Interviewer: An exposed tyrosine, with lysines and an arginine nearby, marks this site on an excisionase-family DNA binding domain-containing protein from Paenibacillaceae.

The target sequence is MINTNQGQIIKRNMLTFTEAWEDVFEKSISKDKLYAEVRSGRIPHTKIGSKIIFRRDTLEAWFQQQENVNHRVE

The starting minibinder, 91 residues long, is GLPPEIAALIIAAIEAFREANRRENERRKREIAERFHGVDRELVRRYGGDEDEVLREVRQQQQQQQQQAEDDAYDAEFAFWDQVDEVAAAA

Backbone model:
Amino acid sequence: MINTNQGQIIKRNMLTFTEAWEDVFEKSISKDKLYAEVRSGRIPHTKIGSKIIFRRDTLEAWFQQQENVNHRVE
Amino acid sequence: GLPPEIAALIIAAIEAFREANRRENERRKREIAERFHGVDRELVRRYGGDEDEVLREVRQQQQQQQQQAEDDAYDAEFAFWDQVDEVAAAA
Repeated sequence: MINTNQGQIIKRNMLTFTEAWEDVFEKSISKDKLYAEVRSGRIPHTKIGSKIIFRRDTLEAWFQQQENVNHRVE
Repeated sequence: GLPPEIAALIIAAIEAFREANRRENERRKREIAERFHGVDRELVRRYGGDEDEVLREVRQQQQQQQQQAEDDAYDAEFAFWDQVDEVAAAA
């Protein structure tokens, strides 16, 4: 987890939309493209009230699943 | 499916929401920028200690508030689509 209150870096597992875009997707696609993929249901997410929330571990597992299509990672 | 007149009303509502949401997001971003634009280095130095560290913290706070406004706009549209889906399912 990243804890900004203390100025120290501990990677957080619960991420907002922009945090996931920056930390997991590393800005490799536009925010609008990420939003479209999330809205379509192709990228795992949840909501708390109206707020889009991601789990880092779920996104990382999802990336591994996408890569396994070509036998790159078991 | 939806009757054509209902579908047209839903499409119009979506476009109206997107325009209003975009305007509100831009208004909030301008308000945040204006709040931080007037931060005077002399004032910050006088009351804030180390000038470079205080300015770094001020920039971080502005960035955090800008990011929050951006996320709020995406979250609001996501919630609006849930409402659209409910109306469409009920029709």

How do they meet?

Designer: The binder lays its third helix across that tyrosine, the target's Y35, and the surrounding surface. All structures here are computed, and every effect on binding is an estimate that no experiment has tested. Each substitution goes into the best design so far, called the template.

Interviewer: The binder's E77 rests against the target's Y35. Compare E77M with the template: which is predicted to bind more tightly?

Designer: The template, by far. The variant has no reliable modeled position on the target. Methionine could in principle pack against a tyrosine, so the lost negative charge may be what matters.

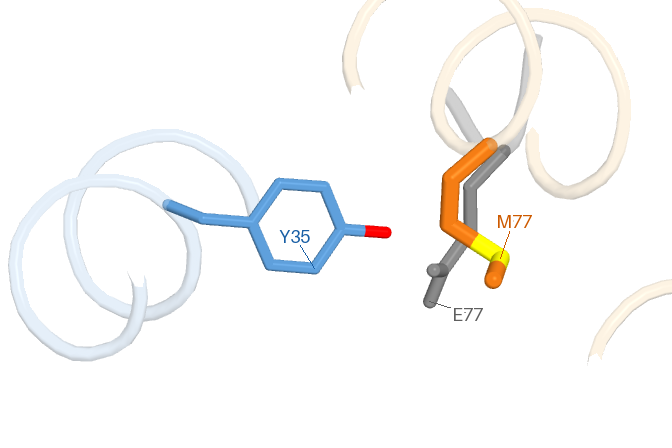
E77M beside the target's Y35, with the old side chain gray, the new one orange and the target residue blue. Dashes in these pictures mark polar contacts in a single prediction; some don't hold up in repeat predictions, and the text doesn't count them.

Interviewer: The binder's D85 forms a salt bridge with the target's R39. Does D85H hold on more tightly?

Designer: Seemingly not; its predicted grip stays similar, and D85 is kept. Histidine makes no lasting contact, and the binder's E70 leaves the target's K31. However, the binder's E77 now pairs with R39, which may compensate.

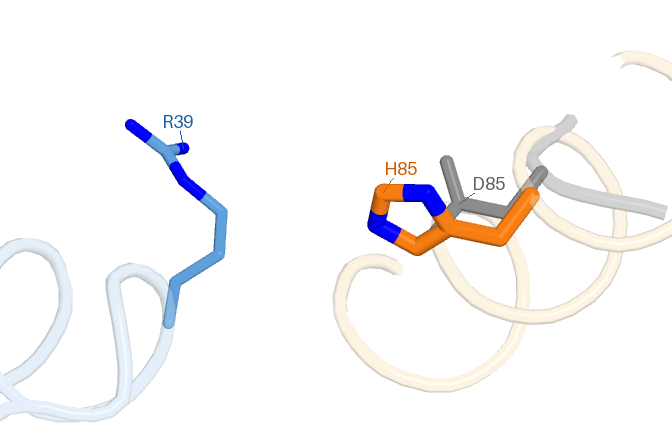
D85H with the target's R39.

Interviewer: Back to E77 and its contact with the target's Y35. Would E77N bind more weakly than the template, or more strongly?

Designer: Far more weakly, the prediction says, again without a dependable bound structure. Both a greasy and a polar neutral replacement fail, suggesting that the acid suits this basic surface. The Y35 contact alone doesn't explain it.

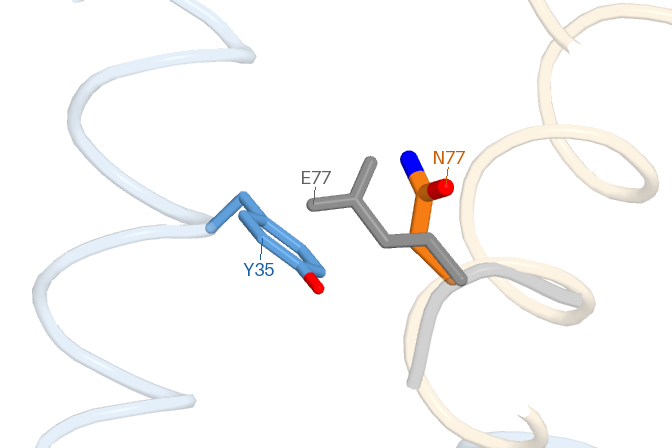
E77N with the target's Y35.

Interviewer: The binder's D75 touches the target's S50, pairs with K51 and hydrogen-bonds to the I52 backbone. Where does D75Y land relative to the template?

Designer: Below it, as modeled. Tyrosine lies against the target's F17, S50, K51 and I52 and bonds to the F17 backbone. That apparently cannot repay the lost salt bridge and I52 hydrogen bond.

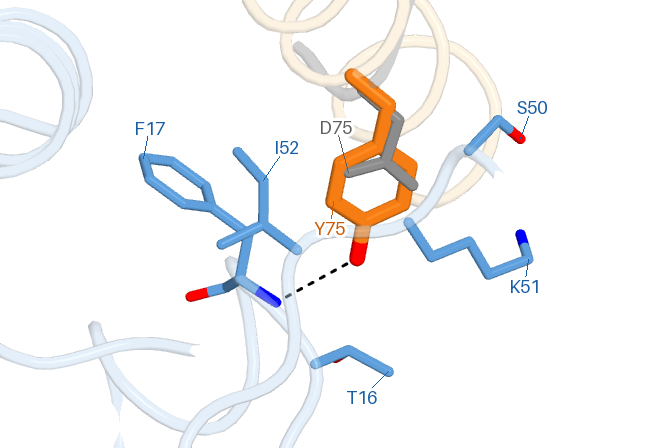
D75Y among the target's T16, F17, S50, K51 and I52.

Interviewer: The binder's F78 nestles among the target's Y35, V38, R39, H45, K47 and I52. Which should bind more tightly, F78R or the template?

Designer: The template, by a wide predicted margin. No convincing complex emerges for the variant. Arginine probably brings positive charge into a partly hydrophobic pocket already edged with basic side chains.

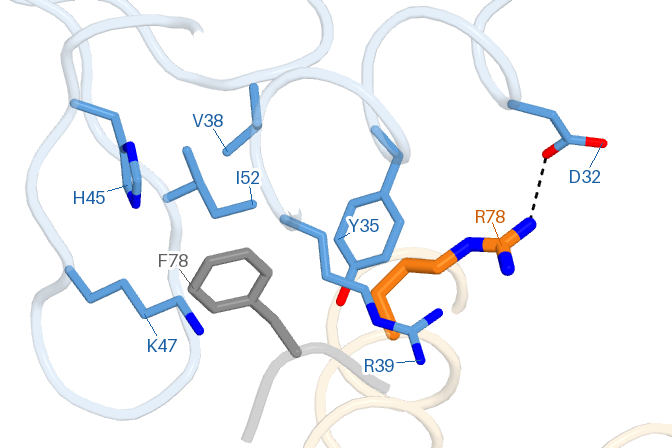
F78R with the target's Y35, V38, R39, H45, K47 and I52.

Interviewer: The binder's W81 leans on the target's R39. Does W81H grip more tightly?

Designer: Seemingly yes, in the model, so it becomes the template. Histidine still leans on R39, which gains a salt bridge with the binder's D82 and a hydrogen bond to the F78 backbone. The smaller ring may give the arginine room to reach them.

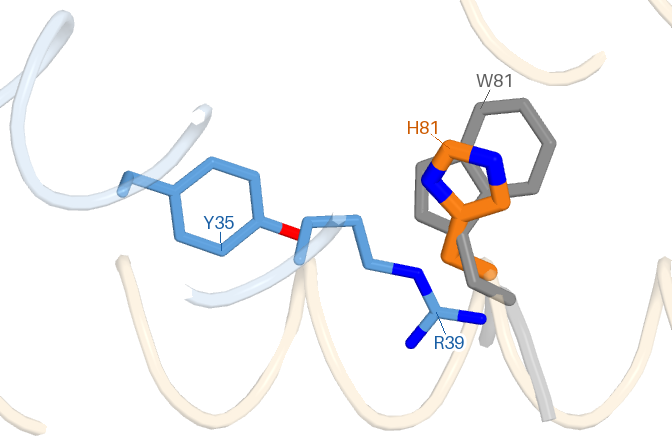
W81H beside the target's Y35 and R39.

Interviewer: With the binder's H81 now against the target's R39, would H81P bind more weakly or more strongly?

Designer: Much more weakly, most likely, as the prediction cannot place it with confidence. Proline lacks the backbone hydrogen that a helix needs, so it probably distorts the very helix that forms the interface.

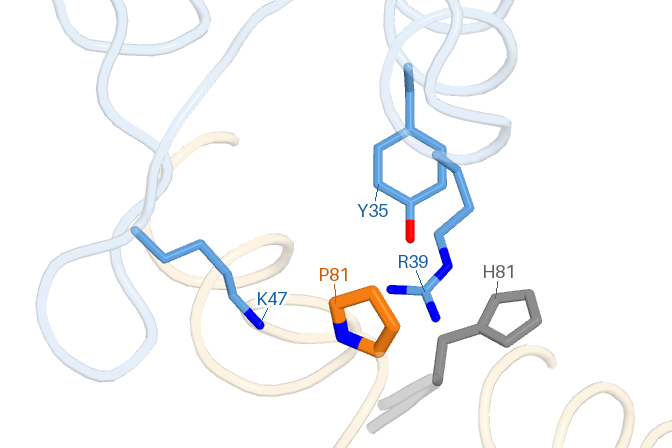
H81P laid onto the earlier design's pose, with the target's Y35, R39 and K47.

Interviewer: The binder's F78 still fills the pocket around the target's V38 and I52. Where does F78I land?

Designer: Far below the template in predicted binding, with no trustworthy docked arrangement. Being hydrophobic seems insufficient. Isoleucine is shorter, branches close to the backbone and probably cannot mimic a flat ring.

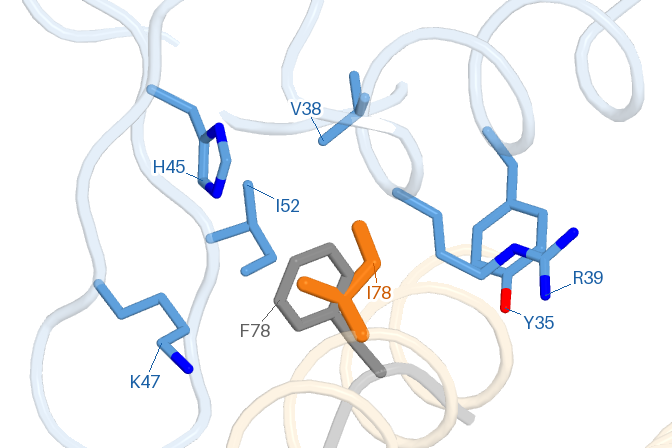
F78I among the target's Y35, V38, R39, H45, K47 and I52.

Interviewer: F78L puts leucine in that same pocket. Which is expected to bind more tightly, this design or the template?

Designer: The template. Leucine keeps much of the packing but misses the target's V38 and H45, suggesting an underfilled pocket. The target's R39 also trades its salt bridges with the binder's D82 and D85 for pairing with E77, and sits near the binder's like-charged R18.

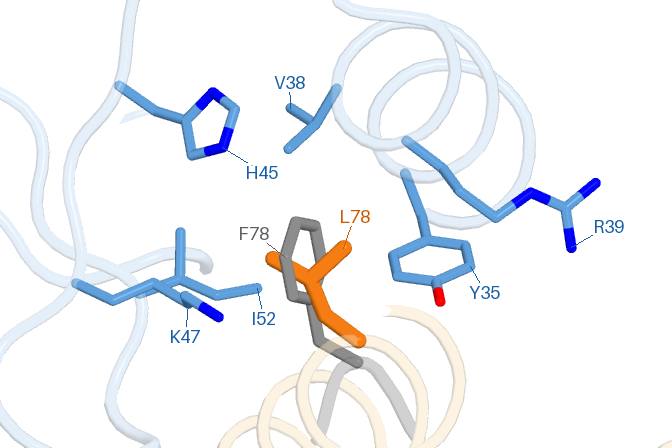
F78L with the target's Y35, V38, R39, H45, K47 and I52.

Interviewer: The binder's A79 only grazes the target's S50. Does A79D hold on more tightly?

Designer: It is predicted to, and it joins W81H in the template. Aspartate settles against S50 and forms a salt bridge with the target's K47. The gain plausibly comes from putting an acid at a nearly idle position within reach of a lysine.

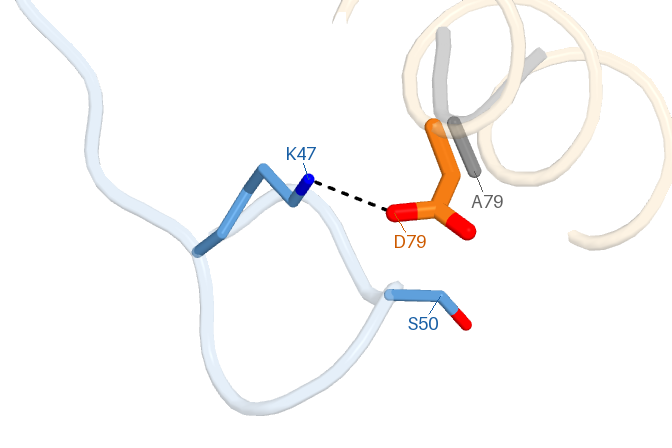
A79D beside the target's K47 and S50.

Interviewer: The binder's D75 still pairs with the target's K51 and bonds to the I52 backbone. Would D75N be weaker or stronger?

Designer: Weaker, by the computed estimate. Asparagine keeps the K51 packing and the backbone bond but loses the salt bridge, while the binder's E70 slips off the target's T18. Since the shape hardly changes, charge is the likely cause, consistent with D75Y.

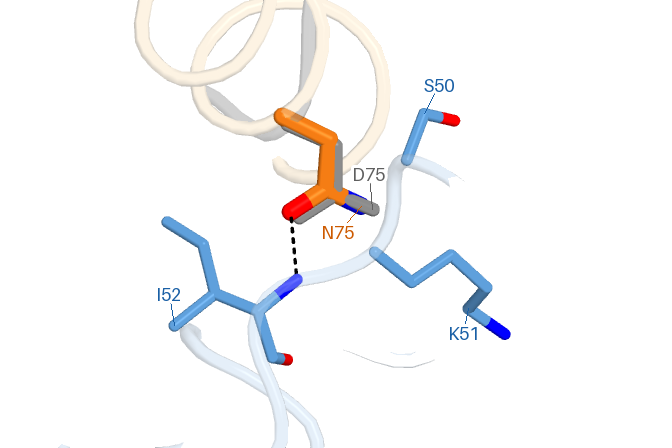
D75N with the target's S50, K51 and I52.

Interviewer: A90, near the binder's end, has no persistent contact with the target. Where does A90S land?

Designer: On par in the predictions, so alanine stays. Serine finds no partner either. The binder's Q67 shifts its hydrogen bond from the target's E22 to T18, with no apparent net effect.

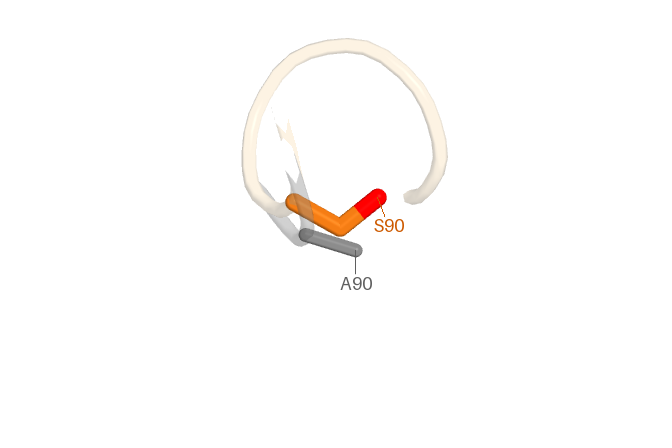
A90S, with no target residue close enough to be drawn.

Interviewer: The binder's E70 touches the target's T18 and forms a salt bridge with K31. Compare E70Q with the template: which binds more tightly?

Designer: The template is predicted to, by a lot. Glutamine holds no stable contact, and the binder's neighboring D71 loses its hydrogen bond to the target's T16. The charge pair may help anchor this stretch of helix.

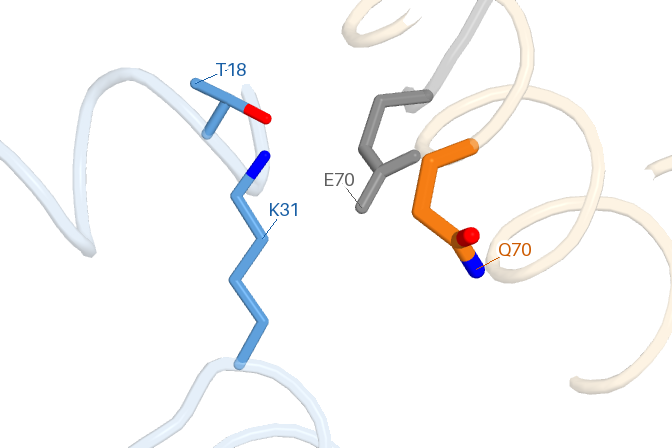
E70Q beside the target's T18 and K31.

Interviewer: The binder's F78 spans the pocket from the target's Y35 to I52. Does F78W hold on more tightly?

Designer: Seemingly not; its modeled grip loosens greatly. Tryptophan touches the same residues, but its backbone no longer bonds to the target's R39. Among other shifts, the binder's D82 loses the target's K47. The larger ring may crowd the pocket, though the contacts don't fully explain so large a drop.

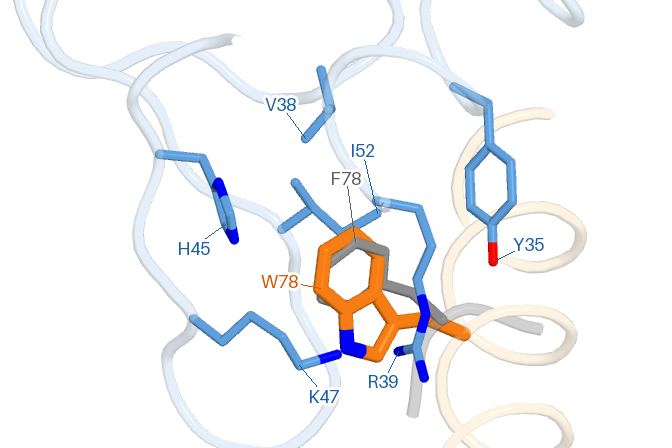
F78W among the target's Y35, V38, R39, H45, K47 and I52.

Interviewer: The binder's Y74 lies against the target's F17, K31 and Y35 and hydrogen-bonds to D32. Would Y74V bind more weakly or more strongly?

Designer: More weakly, the model suggests. Of those partners, valine keeps only F17. Despite new contacts elsewhere, it seems too short to replace the ring, and it has no hydroxyl to offer D32.

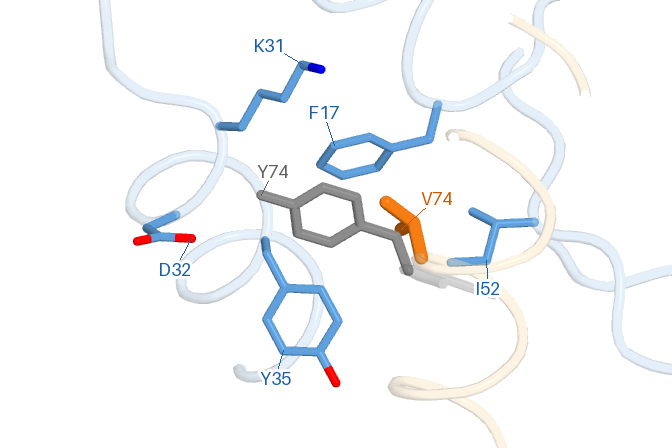
Y74V with the target's F17, K31, D32, Y35 and I52.

Interviewer: E70D shortens the binder's acid that touches the target's T18 and pairs with K31. Where does it land relative to the template?

Designer: Above it in predicted binding, and it is carried forward. Aspartate keeps the K31 salt bridge while giving up the packing. Together with E70Q, this suggests that charge matters more than packing here, though the contacts don't show why the shorter acid is better.

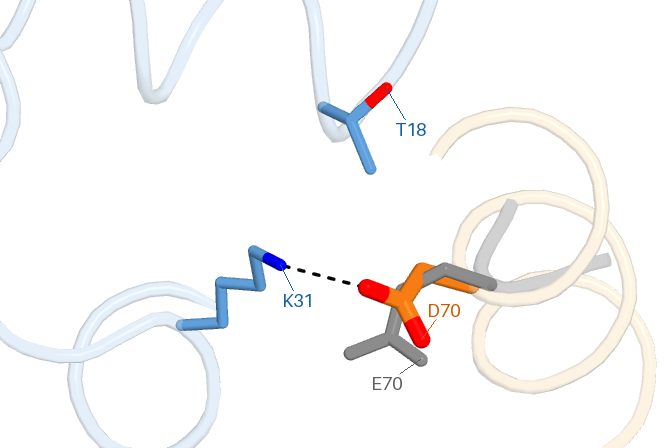
E70D beside the target's T18 and K31.

Interviewer: Which design is best overall?

Designer: E70D+A79D+W81H, which is predicted to bind far better than the start and has a confidently modeled interface. In it, R22 on the binder's first helix also forms a salt bridge with the target's D32.

Its sequence is GLPPEIAALIIAAIEAFREANRRENERRKREIAERFHGVDRELVRRYGGDEDEVLREVRQQQQQQQQQADDDAYDAEFDFHDQVDEVAAAA

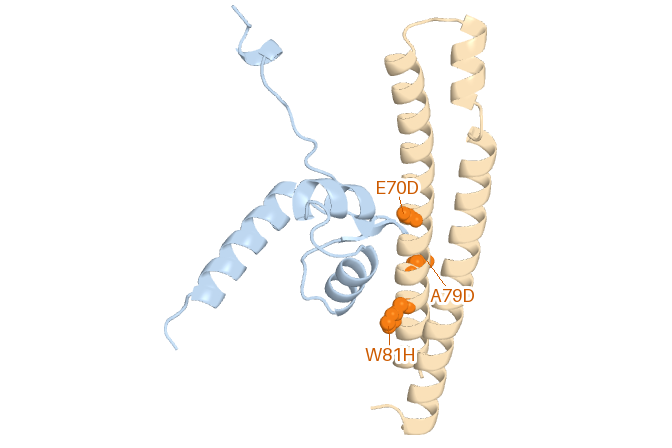
The final complex, with the target pale blue, the binder pale orange and the side chains changed by E70D+A79D+W81H as orange spheres.

Interviewer: So what does this target want from a binder?

Designer: The predictions favor a helix with an aromatic center flanked by acids. On the binder, position 78 favors phenylalanine for the pocket around the target's V38, H45 and I52. Position 74 favors tyrosine, which combines packing with hydrogen bonds to the target's D32. At 81, histidine is preferred to tryptophan beside the target's R39.

The favored acids are D70 for the target's K31, D75 for its K51, D79 for its K47, and E77 beside its Y35. The binder's D71 and D82 also make polar contacts, although no substitution tests them, while positions 85 and 90 tolerate the changes tried.

The predictions argue against neutral residues at 70, 75 or 77, trimming the ring at 74, proline within the binding helix, and a charged, aliphatic or larger replacement for F78.